Editing a nanobody against a MerR-type protein

Our target is an HTH merR-type domain-containing protein from Mycobacteriales.

Target sequence: MTIDVLPRSRRGVYGIAVTSELTGIGPQTLRLYERRGLLTPARTSGGTRRYSDDDLSRLARIAQLMDDGVNVAGIQRILALESENAELASRLEVRGDTPAQ

Starting nanobody, numbered sequentially along the chain: QVQLQESGGGLVQAGGSLRLSCAASGSIYRVNIMGWYRQAPGKQRELLASIISPRNINYADSVKDRFTISRDNAKNTVYLQINSLKPEDTAVYYCNSLIEDRTGRPGDYWGQGTQVTVSS

Computed backbone of the complex, before any changes:
């Protein structure tokens, strides 16, 4: 699989330091969020984390929800539901397919 | 399509102030992150400030006492107030934003830049 197959927003472009600067989320916290399944950044062949635009969008959403007073458990549920809604909406809009069961 | 447009640059005397603006327009669902960078001739582009929300604002150490970032979500506009300007602040200032379009897909967008020149 080549890079040309992935949507631009899923391509891992940002290192952990740049991601931390842009989001205000420290590197240890970024690793904790990964361990908790809140995001899954890509890795280079050498094992270095690379964050995509989708990852940064997700991190910005986490920061917004924390600012609204939502705890980590609530954030996990909201992100999962938002992801499911986005997938279903995308399938219905693009293909008109019956939603996946 | 999404576009960013900076304004507010110009020539200013050392010790003066400018307010830069950047407006996002087009098919926008959500503006995730807005930020400001600058690039002086022969130097790498550097992040100055970013804003996600009123409680998540980040500054580079070199500017945190002199620069203030803010955003007006109703106008999809980010501002950078730059005070106590020094000749070393001379650079092209770029707006950058992570924006979800109407399909919810995020993209990284840049303005064309606005020149700030600080004379001694």
């Amino acid at each position: 699989m080549t890079i040309d197959v992935l949507p631009r927003s899923r391509r891992g472009v940002y290192g952990i330091a740049v991601t931390s600067e842009l989001t205000g989320i420290g590197p240890q916290t970024l690793r904790l969020y990964e361990r908790r399944g809140l995001l899954t950044p890509a890795r280079t062949s050498g094992g270095t984390r690379r964050y995509s635009d989708d990852d940064l969008s997700r991190l910005a959403r986490i920061a917004q929800l924390m600012d609204d007073g939502v705890n980590v458990a609530g954030i996990q549920r909201i992100l999962a539901l938002e992801s499911e809604n986005a997938e279903l909406a995308s399938r219905l809009e693009v293909r008109g397919d019956t939603p996946a069961q | 399509q999404v576009q960013l447009q900076e304004s507010g640059g110009g020539l200013v005397q050392a010790g003066g102030s400018l307010r830069l603006s950047c407006a996002a327009s087009g098919s926008i669902y959500r503006v995730n992150i807005m930020g400001w960078y600058r690039q002086a001739p022969g130097k790498q582009r550097e992040l100055l400030a970013s804003i996600i929300s009123p409680r998540n604002i980040n500054y580079a150490d070199s500017v945190k006492d002199r620069f203030t970032i803010s955003r007006d979500n109703a106008k999809n506009t980010v501002y950078l107030q730059i005070n106590s300007l020094k000749p070393e602040d001379t650079a092209v200032y770029y707006c950058n934003s992570l924006i979800e379009d109407r399909t919810g897909r995020p993209g990284d967008y840049w303005g064309q830049g606005t020149q700030v020149t600080v004379s001694s």

All structures and binding effects here are computed, and none has been tested by experiment.

1. We begin in the nanobody's CDR3, where E to I at position 100 lowers predicted binding. E100 hydrogen-bonds to S57 on a target helix, while isoleucine, having no polar group, only grazes it. Contacts elsewhere shift both ways, so the lost bond is just one plausible cause. The starting design remains the current lead.

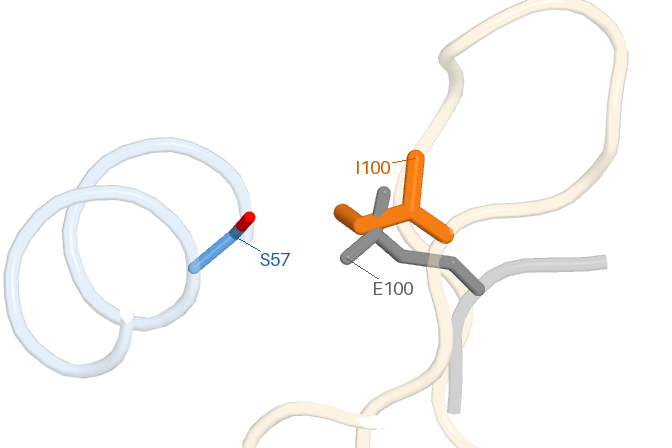
E to I at position 100 beside target S57, with the old side chain in gray, the new one in orange and the target in blue. Throughout, dashed lines are the polar contacts of just the one model drawn; the discussion ignores those that don't recur across predictions.

2. For the variant with I to L at position 52, in CDR2, predicted affinity falls sharply relative to the current lead. I52 nestles against the target's T23, A60 and A63, but with leucine no reliable bound arrangement emerges. These side chains are equal in size and branch differently, which suggests that shape matters here. We keep isoleucine.

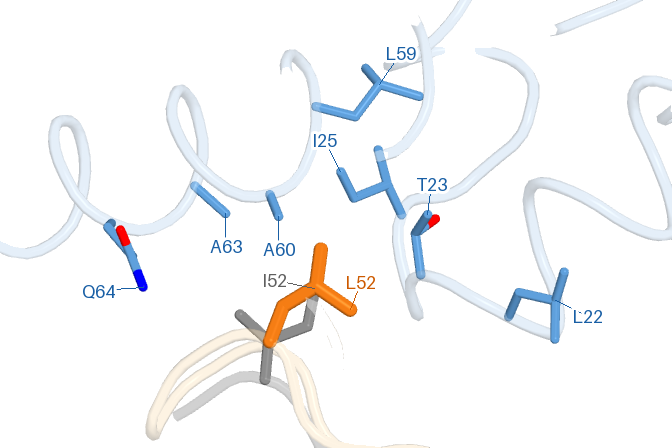
I to L at position 52, among target residues including T23, A60 and A63.

3. In terms of predicted binding, N to S at position 32, in CDR1, is neither a gain nor a loss. N32 rests against target S57 and hydrogen-bonds to it. Serine gives up the packing but keeps the bond, which may be what counts. The current lead stands.

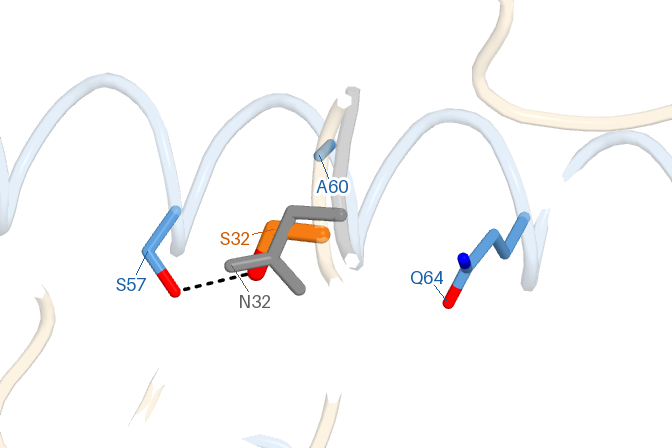
N to S at position 32, with target S57, A60 and Q64.

4. Relative to the current lead, P to E at position 106 seems, in the model, to strongly disfavor complex formation. This CDR3 proline lies against the target's S9, D53, D54 and S57. The glutamate variant cannot be placed with any certainty, but a negative charge beside those aspartates would plausibly be repelled. We leave it behind.

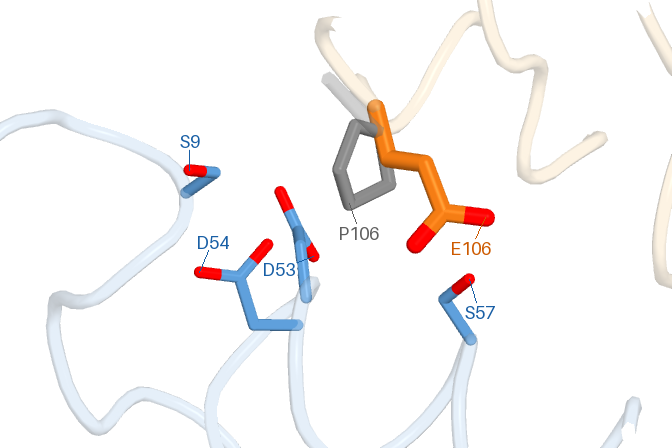
P to E at position 106, overlaid on the earlier design's pose, with target S9, D53, D54 and S57.

5. Introduce P to S at position 106, and what you get is a large improvement in predicted binding. Proline offers only packing, since it has neither a backbone NH nor a polar side chain. Serine stays against target D53, hydrogen-bonds to target S57 and makes a backbone hydrogen bond with target D54. A small, neutral donor seems well suited to this acidic patch. Elsewhere, the nanobody's N58 gains a bond to the backbone of target E21 and its T103 meets target S90, while its N56, E100 and R105 lose hydrogen bonds. This becomes the current lead.

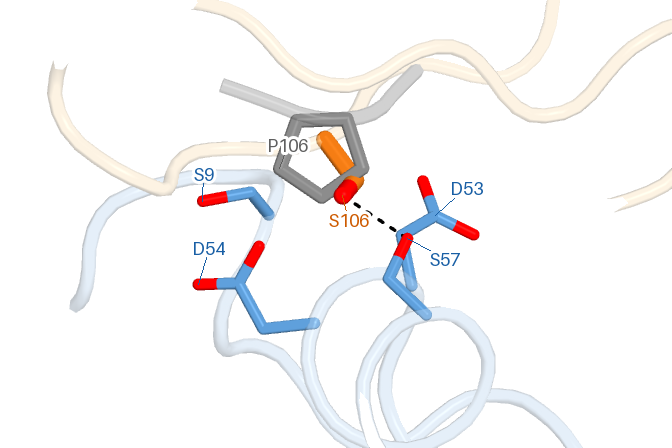
P to S at position 106, with target S9, D53, D54 and S57.

6. Here D to N at position 108, also in CDR3, raises predicted binding. The aspartate only brushes the target's Y14 and D53, whereas asparagine hydrogen-bonds to both. The likely logic is that an amide keeps nearly the same shape, removes a negative charge near target D53 and supplies a donor. We carry it forward.

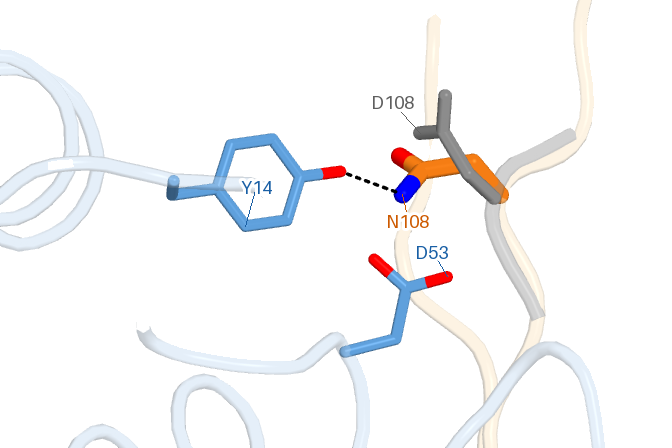
D to N at position 108, with target Y14 and D53.

7. For the variant with G to L at position 107, predicted affinity rises over the current lead. The glycine hardly meets target D53, and the leucine makes no lasting contact with the target, so the contacts do not explain the gain. Leucine might restrain the CDR3 loop, but that is a guess. The current lead now carries S106, L107 and N108.

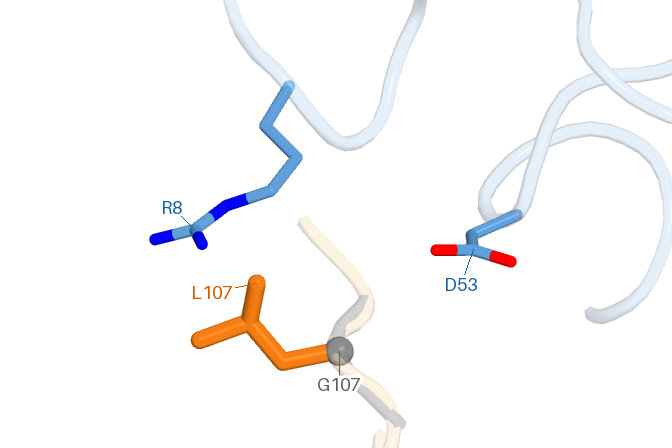
G to L at position 107, with target R8 and D53.

8. In terms of predicted binding, S to Y at position 50, in CDR2, is a step backward. In the current lead, S50 hydrogen-bonds to the target backbone at E21 and L22 and sits against L22. Tyrosine bonds to the backbone at E21 and G24 and leans on L22 and T23. That sounds respectable, but the nanobody's I33, L47 and I52 lose packing with target L56, E21 and A63, respectively. Although new contacts form too, the ring may push its neighbors out of a better fit. Serine stays.

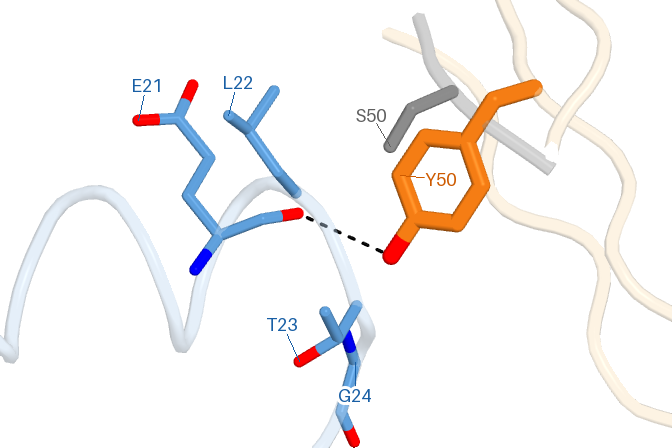
S to Y at position 50, with target E21, L22, T23 and G24.

9. Relative to the current lead, R to Y at position 30, in CDR1, is predicted to weigh heavily against complex formation. R30 might look unwelcome, since it lies close to the target's positively charged R61. Yet in the current lead it also rests against that residue and forms a salt bridge with target E82. Tyrosine only skims them and has no charge to offer E82, which probably accounts for much of the drop. We retain arginine.

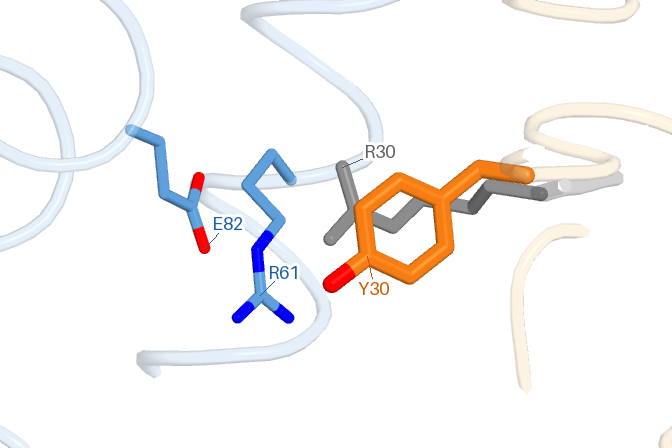
R to Y at position 30, with target R61 and E82.

10. Introduce S to E at position 53, in CDR2, and you get a steep decline in predicted binding. The nanobody's S53 hydrogen-bonds to target D67. Glutamate instead contacts and hydrogen-bonds to target Q64, and nearby packing rearranges. The new bond seems a poor substitute, and an acid close to D67 may add repulsion. The current lead is unchanged.

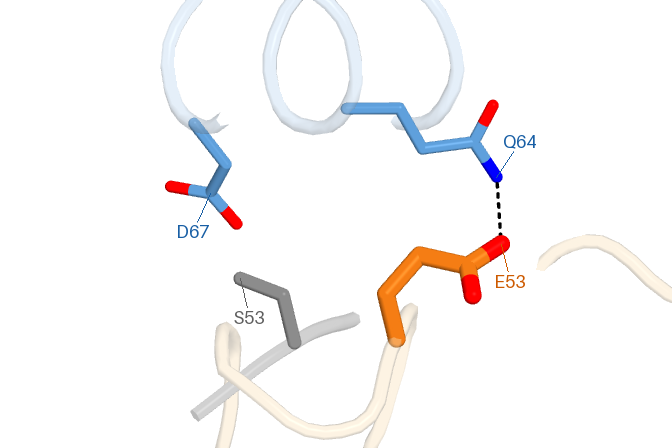
S to E at position 53, with target Q64 and D67.

11. Here S to G at position 27 keeps predicted binding about steady. Neither residue at this CDR1 position stays in touch with the target, so there is little to gain or lose. We do not take up the edit.

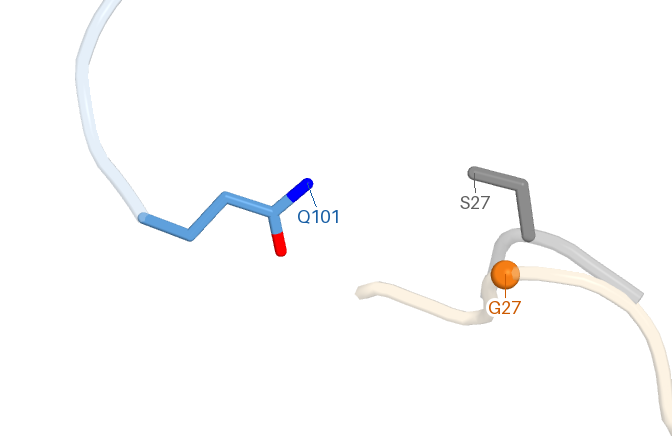
S to G at position 27, with target Q101.

12. For the variant with S to R at position 106, predicted affinity falls below the current lead. Arginine forms a salt bridge with target D54 and still hydrogen-bonds to target S57. However, serine's packing against target D53 and its backbone bond with D54 are gone, and the nanobody's T103 loses contact with target A89 and S90. A complementary charge apparently fails to repay the disturbance from a long side chain. We keep serine.

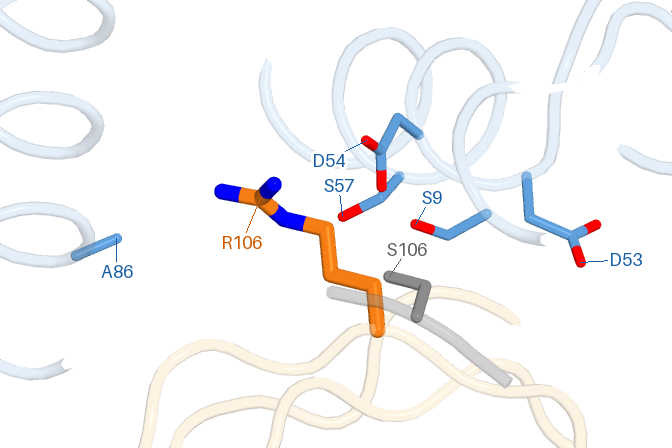
S to R at position 106, with target residues including D53, D54 and S57.

13. In terms of predicted binding, R to K at position 30 is a step down from the current lead. Lysine preserves the positive charge but holds neither target R61 nor target E82. This suggests that the site needs arginine's reach and its broad, flat guanidinium group as well. The edit is dropped.

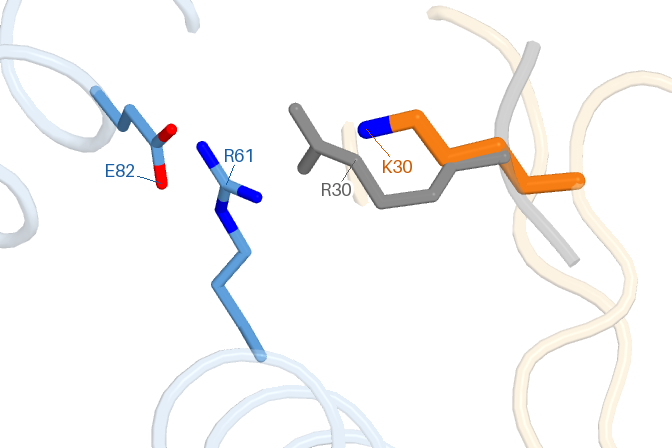
R to K at position 30, with target R61 and E82.

14. Relative to the current lead, R to I at position 30 seems to disfavor the modeled complex. Short and nonpolar, isoleucine loses both the salt bridge to target E82 and the contact with target R61. The nanobody's S50 and N58 also let go of the backbone of target E21, and bonds gained elsewhere in CDR2 apparently do not compensate. Arginine stays.

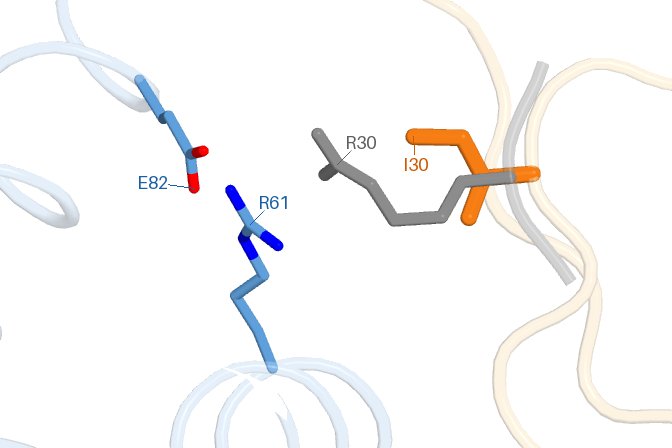
R to I at position 30, with target R61 and E82.

15. Introduce S to Y at position 53, and the result is a decline in predicted binding. Tyrosine has a hydroxyl too, but it loses serine's bond to target D67 and only grazes target Q64. Presumably the ring carries that hydroxyl too far out. As with glutamate, the drop accompanies the loss of the D67 bond, and the current lead stands.

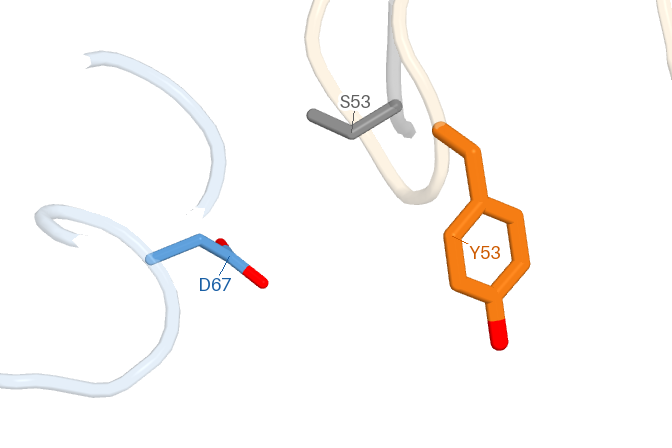
S to Y at position 53, with target D67.

16. Here R to E at position 102, in CDR3, lowers predicted binding. Arginine only brushes the target's A86 and A89, while glutamate settles against A89, so the contacts do not account for the result. Reversing the charge near a helix that carries target E82 and E93 could be unfavorable, though that is inference. We keep R102.

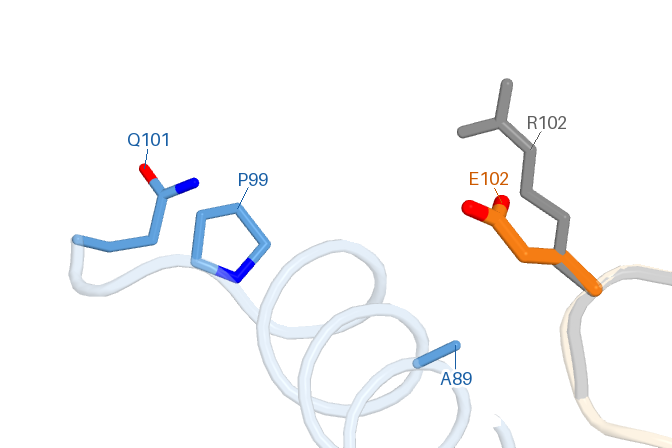
R to E at position 102, with target A89, P99 and Q101.

17. For the variant with R to S at position 30, predicted affinity falls far below the current lead. Serine appears too short to reach target R61 or E82. The nanobody's N32 and T103 also lose packing with target A60 and A89, respectively, although its L107 now meets target R8 and S9. The missing salt bridge is common to every replacement at position 30, but it does not explain why serine and tyrosine fare worst. This edit is set aside.

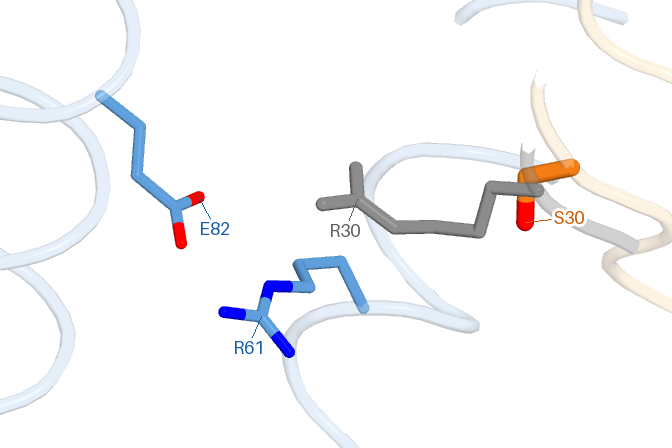
R to S at position 30, with target R61 and E82.

The best design overall is variant 7, which combines P to S at position 106, G to L at position 107 and D to N at position 108. It is predicted to bind far better than the starting nanobody, and its interface is modeled with confidence.

Final sequence: QVQLQESGGGLVQAGGSLRLSCAASGSIYRVNIMGWYRQAPGKQRELLASIISPRNINYADSVKDRFTISRDNAKNTVYLQINSLKPEDTAVYYCNSLIEDRTGRSLNYWGQGTQVTVSS

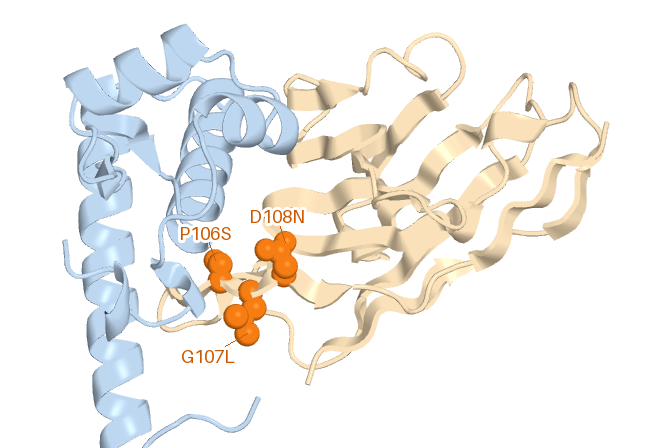
The whole final complex, with the target in pale blue, the nanobody in pale orange and the side chains that differ from the start as orange spheres.

So what does this target want? Around its D53, D54 and S57, the predictions favor neutral hydrogen-bond donors from CDR3: a small serine at 106 and asparagine at 108. Leucine at 107 helps for reasons the contacts leave open. In CDR1, they favor arginine at 30 to reach target E82, while either asparagine or serine at 32 can bond to target S57.

In CDR2, the predictions favor serines at 50 and 53, bonding to the target's E21 and L22 backbone and to its D67, with isoleucine at 52 fitting against target T23, A60 and A63. The nanobody's I33, L47, R55, N58, L98 and T103 complete the modeled interface, though no variant tests them.

The predictions argue against acids at nanobody positions 53, 102 and 106, against bulky replacements for the serines at 50, 53 and 106, and against isoleucine at 100. They also caution against trusting a swap because it looks conservative: both leucine at 52 and lysine at 30 are expected to weaken binding.